Side-chain substitutions in a minibinder against a YCII-related protein

A tryptophan in a loop of this Actinomycetes YCII-related domain-containing protein offers a binder both a broad ring and a hydrogen-bond donor. Around it lies a mixture of nonpolar and charged residues.

Target sequence: MKYMLMIHSNKQGWDEMPTTWSDQDIKAMVQYMDDLNEELQAAGEWVEGRGLSGPDQMRTVQAKDDGEPIVTDGPFTETKEVLAGYWVLDVASEERLLEIATRISRAPGPGGKPANQPVEIHPEGEAPTV

Starting binder, 65 residues in three helices: SRRERRRPLLFGIAHMAIPYQNPAFRAALRAGDVAEMRRLNAELGAVVARVVDEYLDEDERRRRQ

The two are predicted to dock like this:
Amino acid sequence: MKYMLMIHSNKQGWDEMPTTWSDQDIKAMVQYMDDLNEELQAAGEWVEGRGLSGPDQMRTVQAKDDGEPIVTDGPFTETKEVLAGYWVLDVASEERLLEIATRISRAPGPGGKPANQPVEIHPEGEAPTV
Amino acid sequence: SRRERRRPLLFGIAHMAIPYQNPAFRAALRAGDVAEMRRLNAELGAVVARVVDEYLDEDERRRRQ
Repeated sequence: MKYMLMIHSNKQGWDEMPTTWSDQDIKAMVQYMDDLNEELQAAGEWVEGRGLSGPDQMRTVQAKDDGEPIVTDGPFTETKEVLAGYWVLDVASEERLLEIATRISRAPGPGGKPANQPVEIHPEGEAPTV
Repeated sequence: SRRERRRPLLFGIAHMAIPYQNPAFRAALRAGDVAEMRRLNAELGAVVARVVDEYLDEDERRRRQ
């Protein structure tokens, strides 16, 4: 069954983790995620995944009934959730799904400490059979 | 290539996580200073790209041994 797993870059706890990422911290996170992604691919559970650009490059387009659309840089607020990346996975069980999401949540942050970031999980939408 | 597939994914994951934990970036965000946010992100993006490339170089060497 297919699921989208998502992480957001502006989640709760920013003010409580005010530290600089060293080169070693970045490398530890990169290695952790690369290892996880390779495991998912080897198990046949990987469908796709992407890391997105930073919030400084985000734009919103809203159509109007008349005239040109509204195009806005942002949103640039501390309270707005910004999608940072996602996985689409094909997993055989709920237990496996929660295991993978937990491993993503435990990715090392500054100082090598697990970030414990929230991971949003959405099953793939399916039209009902009539 | 294996590197071409992995590099954008690893860069994007790391580059998104770091800006929101940089105090200077958070100050620019609170001030609505988009130009400063973009300047800081470009600077951090260069650091992240270097670290990702170093990681991929090291990983490629390990796999060839």

All structures and effects on binding described here are computed by a prediction model, not measured in a laboratory. Each variant is built on and compared with the reference, the best design so far. Substitutions are always in the binder.

1. What do Gln21Asn in helix 1 and Leu29His in helix 2 do together? Prediction: computed binding goes down sharply. Gln21 hydrogen-bonds to the target's loop tryptophan, Trp21, while Leu29 lies against target Trp14, Phe76, Thr77 and Glu78. The variant cannot be placed reliably; shorter reach, added polarity or both may be responsible.

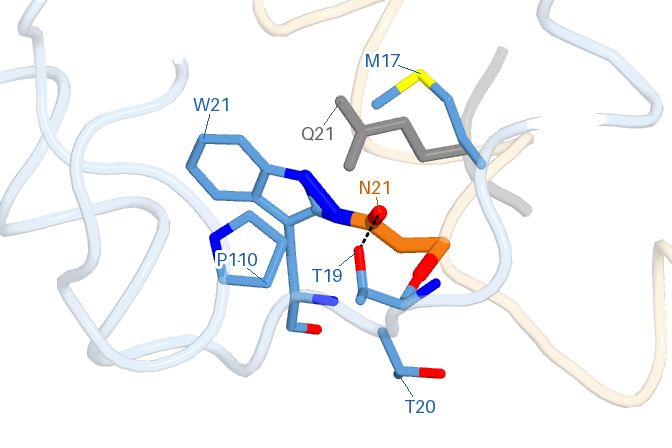
Gln21Asn near target Thr19 and Trp21, with the old side chain gray, the new one orange and target residues blue. Only one of the repeated predictions is pictured each time, with dashes for its possible hydrogen bonds; the discussion ignores those that don't recur across predictions.

2. How do Asn41Tyr and Arg50Tyr fare in helix 3? Prediction: the pair is expected to destabilize the complex greatly. Asn41 hydrogen-bonds to target Asp56, and Arg50 forms a salt bridge with target Asp23. Bulky rings may suit these acidic partners poorly, though no dependable structure emerges.

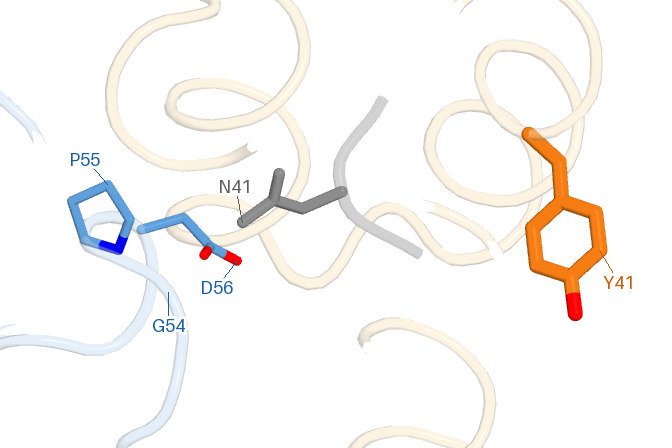
Asn41Tyr overlaid on the reference pose, beside target Pro55 and Asp56.

3. What follows from Arg26Ser in helix 2? Prediction: computed binding stays about level. Arginine hydrogen-bonds to the backbone of target Trp14 and pairs with target Asp15, which serine only grazes. Those interactions appear dispensable here, and the reference stands.

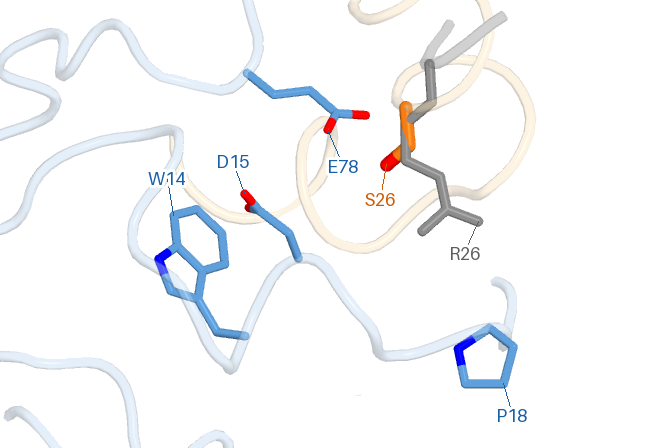
Arg26Ser with target Trp14 and Asp15.

4. What about Tyr20Ser in helix 1 with Tyr55Lys in helix 3? Prediction: modelled affinity decreases steeply, leaving the binding arrangement uncertain. Tyr20 contacts target Ser9, Asn10, Trp14 and Pro55; Tyr55 covers target Val30 and Gln31 and hydrogen-bonds to Asp34. Removing both rings probably costs considerable packing.

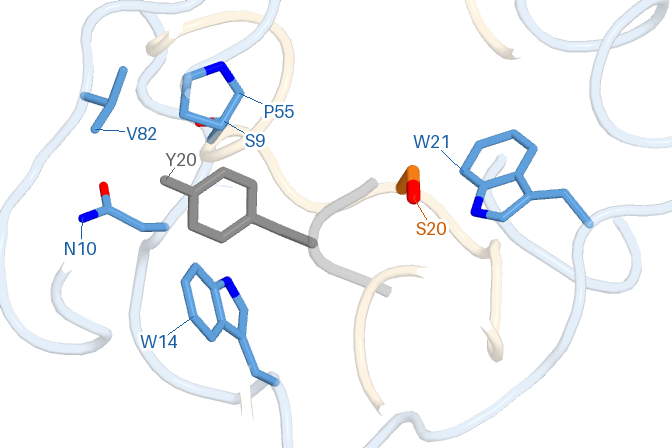
Tyr20Ser superimposed on the reference pose, among target Ser9, Asn10, Trp14 and Pro55.

5. Does Gly12Leu in helix 1 alter binding? Prediction: computed affinity is essentially unchanged. Glycine skims target Gly51 and Leu52, whereas leucine rests against that Gly51. There seems to be room for a side chain but little reward, so Gly12 stays.

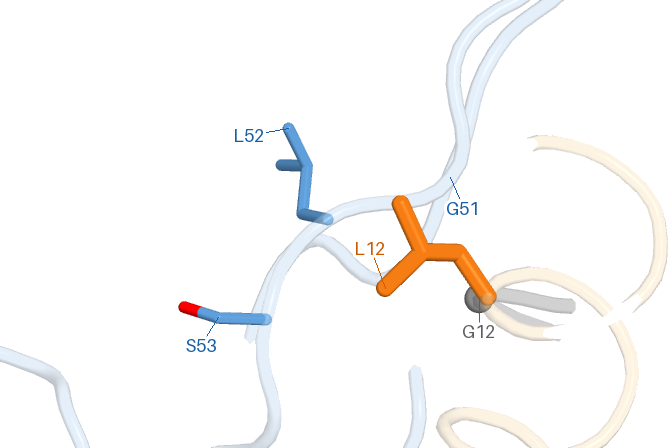
Gly12Leu beside target Gly51, Leu52 and Ser53.

6. What happens with Leu10Asp in helix 1? Prediction: computed binding falls a long way. Leucine sits against target Val30 and Asp34. The variant has no trustworthy placement, but aspartate plausibly sacrifices nonpolar contact while repelling target Asp34.

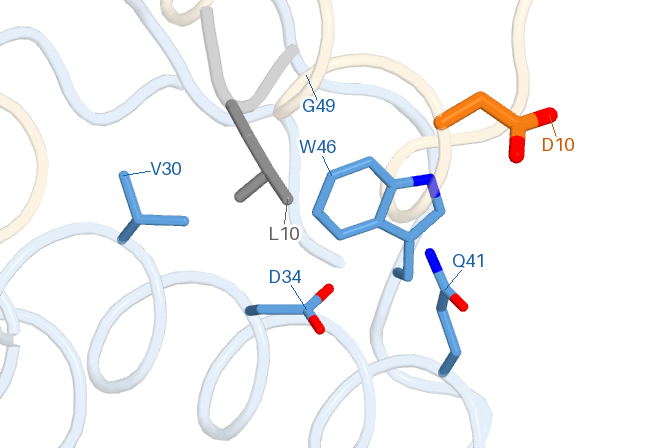
Leu10Asp laid onto the reference pose near target Val30 and Asp34.

7. How does Arg5Asn in helix 1 compare? Prediction: the modelled complex is about as stable as before. Asparagine loses arginine's hydrogen bond to target Gln41 and finds no lasting partner, suggesting that this bond contributes little. The substitution is not kept.

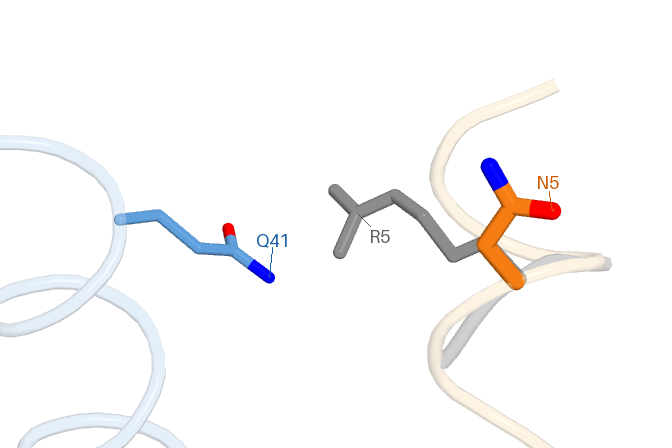
Arg5Asn with target Gln41.

8. What does Arg26Lys do in helix 2? Prediction: it is expected to destabilize the complex severely, and no reliable pose is found. Lysine keeps the charge that pairs with target Asp15. Since serine is tolerated here, losing arginine's contacts does not explain the result.

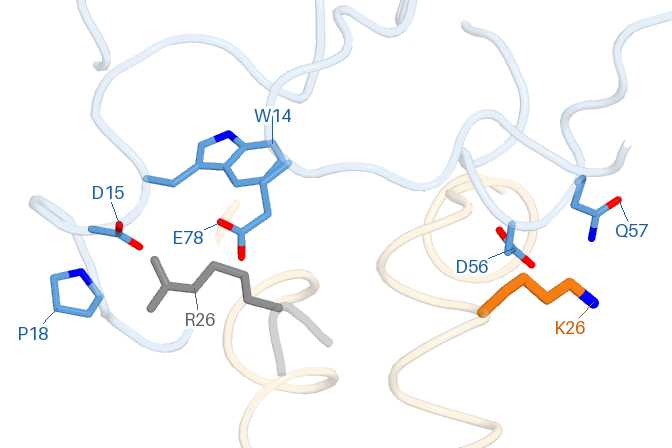
Arg26Lys overlaid on the reference pose near target Trp14, Asp15 and Glu78.

9. What is the effect of Ile18Val in helix 1? Prediction: computed affinity increases, and this variant becomes the reference. Valine, one carbon smaller, retains contact with target Trp21 and Ile26. Binder Ala17 now reaches target Trp21, and binder Pro23 meets target Thr19, so the trim may let neighbors settle closer.

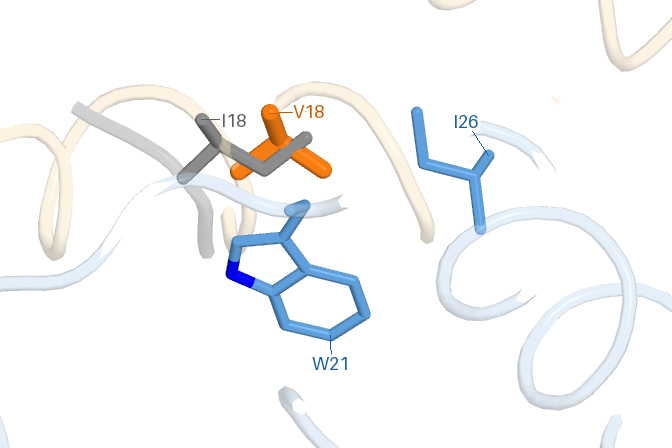
Ile18Val against target Trp21 and Ile26.

10. How do Pro19Leu in helix 1 and Met37Gln in helix 3 fare? Prediction: computed binding goes up, and both carry forward. Leu19 brushes target Pro55, where proline had no steady partner. Gln37 gives up methionine's contact with target Asp56 but stays against target Phe76 and hydrogen-bonds to its backbone. That bond, or relief of proline's helical strain, could explain the gain.

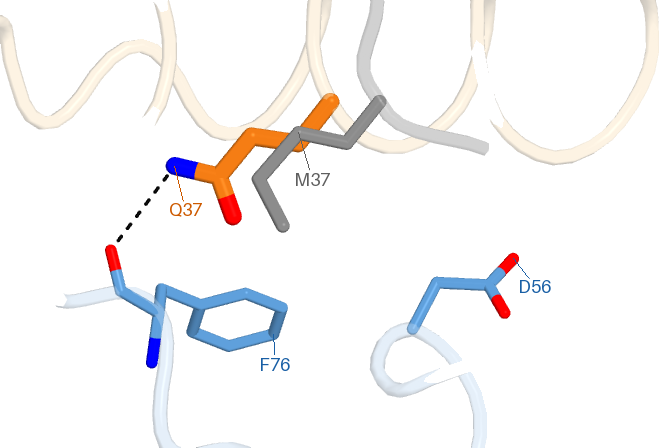
Met37Gln with target Asp56 and Phe76.

11. What does Pro23Leu do in helix 2? Prediction: modelled affinity decreases. Proline touches target Pro18 and Thr19, while leucine keeps only the latter, and binder Arg26 also loses target Pro18. The compact, rigid ring may fit this loop better.

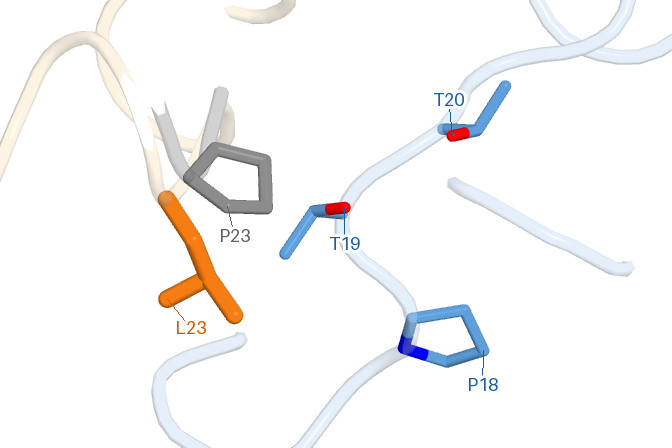
Pro23Leu beside target Pro18, Thr19 and Thr20.

12. What comes of Arg26Phe with Leu29Tyr in helix 2? Prediction: computed binding goes down. Arg26 in this reference forms a salt bridge with target Glu78; phenylalanine merely grazes target Lys11 and Asp15. Tyr29 contacts target Pro55 and Pro75 instead of leucine's Phe76, Thr77 and Glu78. Together they seem to loosen the hold on that loop.

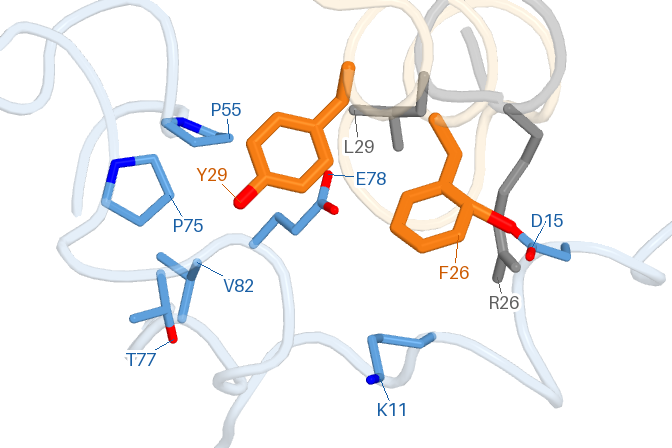
Arg26Phe and Leu29Tyr among target Asp15, Pro55, Pro75 and Glu78.

13. How does Tyr20Lys in helix 1 combine with Arg50Gln in helix 3? Prediction: the pair is expected to destabilize the complex. Lysine hydrogen-bonds to target Gln117 and the His8 backbone but loses tyrosine's packing against target Asn10, Pro55 and Val82. Gln50 drops the salt bridge to target Asp23. The new bonds apparently fall short of the combined losses.

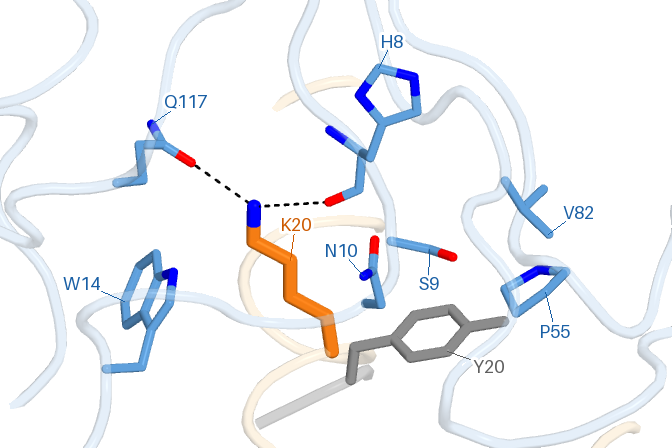
Tyr20Lys with target His8, Pro55, Val82 and Gln117.

14. What about Val51Trp and Arg63Asn in helix 3? Prediction: computed affinity decreases sharply. Tryptophan keeps valine's contacts with target Asp23, Ile26 and Lys27 and adds a hydrogen bond to the aspartate, while Asn63 loses the salt bridge to target Glu38. Bulk or lost charge may be responsible, but the contacts leave the size of the drop unexplained.

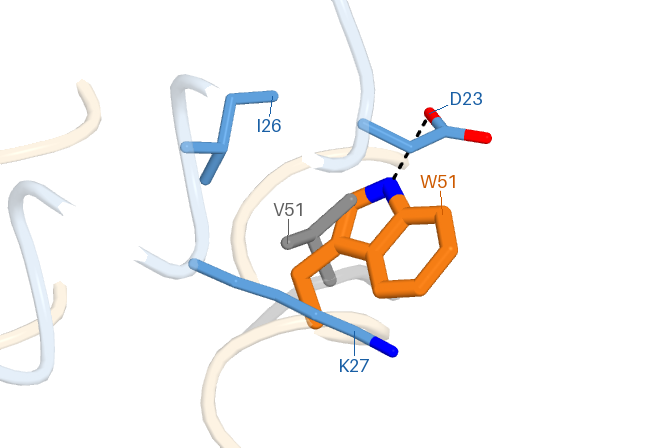
Val51Trp against target Asp23, Ile26 and Lys27.

15. What do Arg6Leu in helix 1 and Arg38Ser in helix 3 change? Prediction: computed binding declines. Leucine cannot keep Arg6's salt bridge to target Asp34. Serine hydrogen-bonds to target Asp56 but lacks arginine's reach to target Phe76. Removing positive charge probably suits these acidic surfaces poorly.

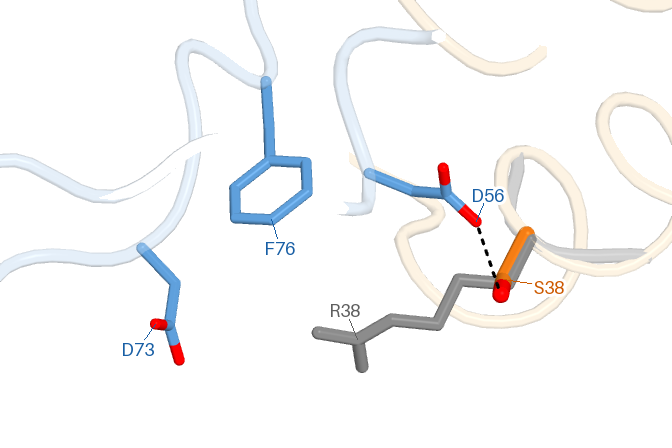
Arg38Ser near target Asp56, Asp73 and Phe76.

16. What happens with Leu9Phe and Ala17Asp in helix 1? Prediction: they are expected to stabilize the complex, giving a new reference. Phenylalanine keeps leucine's contacts with target Gly49 and Arg50 and adds target Asn37, Trp46 and Trp87. Asp17 stays against target Trp21, touches Trp14 and hydrogen-bonds to target Ser9. Aromatic packing and the new bond could each contribute.

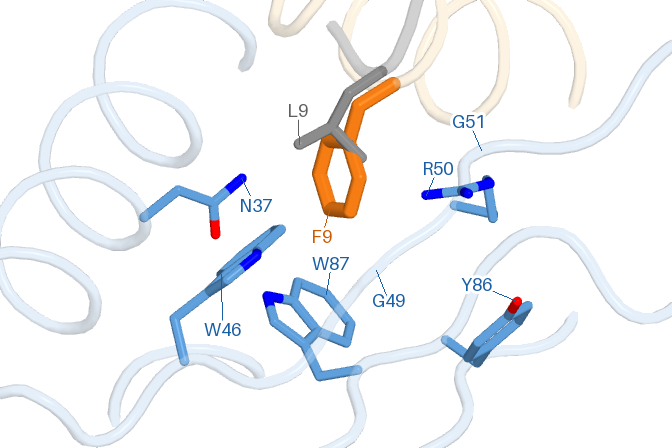
Leu9Phe among target Asn37, Trp46, Gly49, Arg50 and Trp87.

17. How does Val51His fare in helix 3? Prediction: modelled affinity decreases. Histidine hydrogen-bonds to target Asp23 but loses valine's contact with target Lys27, and binder Asp17 loses its bond to target Ser9. Alongside the tryptophan variant, this suggests that a small nonpolar side chain fits better.

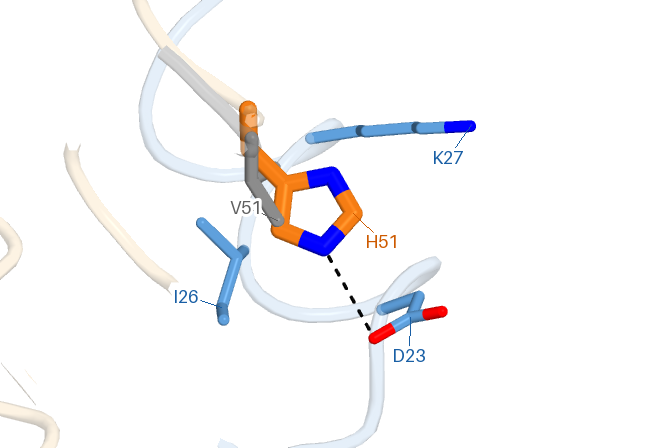
Val51His with target Asp23, Ile26 and Lys27.

18. What follows from Phe9Tyr in helix 1 with Leu29Val in helix 2? Prediction: computed binding goes down. Tyrosine preserves phenylalanine's contacts and hydrogen-bonds to target Trp87. Valine touches target Trp14 and Thr77 but loses Phe76 and Glu78. Either the shorter side chain or the cost of burying a hydroxyl could be responsible.

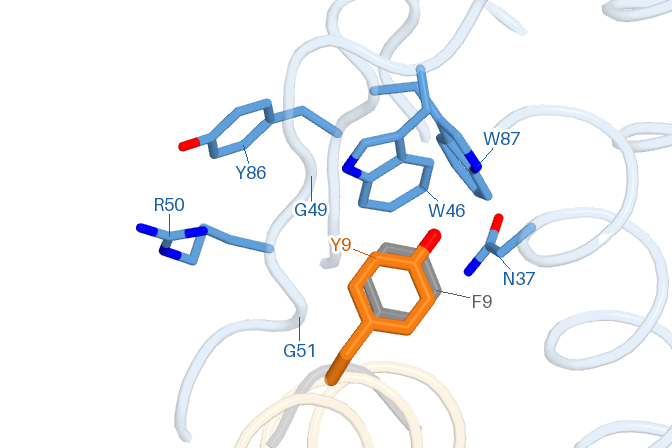
Phe9Tyr near target Asn37, Trp46 and Trp87.

The best design overall is variant 16, carrying Leu9Phe, Ala17Asp, Ile18Val, Pro19Leu and Met37Gln. Its predicted binding is far better than that of the start, and its interface is modelled with confidence.

Final sequence: SRRERRRPFLFGIAHMDVLYQNPAFRAALRAGDVAEQRRLNAELGAVVARVVDEYLDEDERRRRQ

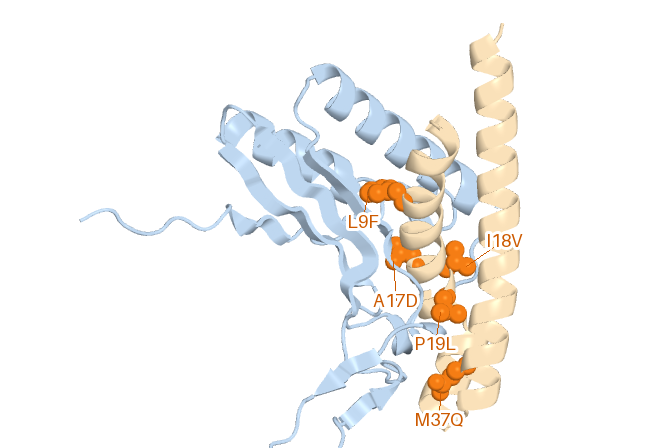
The final complex, with the target pale blue, the binder pale orange and side chains that differ from the start as orange spheres.

What does this target want from a binder? Along helix 1, the predictions favor phenylalanine at 9 against target Trp46 and Trp87, leucine at 10 against target Val30, valine at 18 beside target Trp21, and tyrosine at 20 near target Pro55. Elsewhere they favor binder Pro23 and Leu29 against the target's loops, and compact Val51 and aromatic Tyr55 against its helix. Binder Asp17, Leu19 and Gln37 complete the preferred set, with arginines at 6, 38, 50 and 63 facing acidic residues. Of these preferences, only those at 10, 18, 23 and 51 rest on single substitutions; the others are inferred from pairs.

The predictions argue against aspartate at 10, leucine at 23, lysine at 26, large rings at 51, and removing the tyrosines at 20 and 55 together. An added hydrogen bond is not enough to recommend a substitution, since several variants gain one while predicted affinity decreases.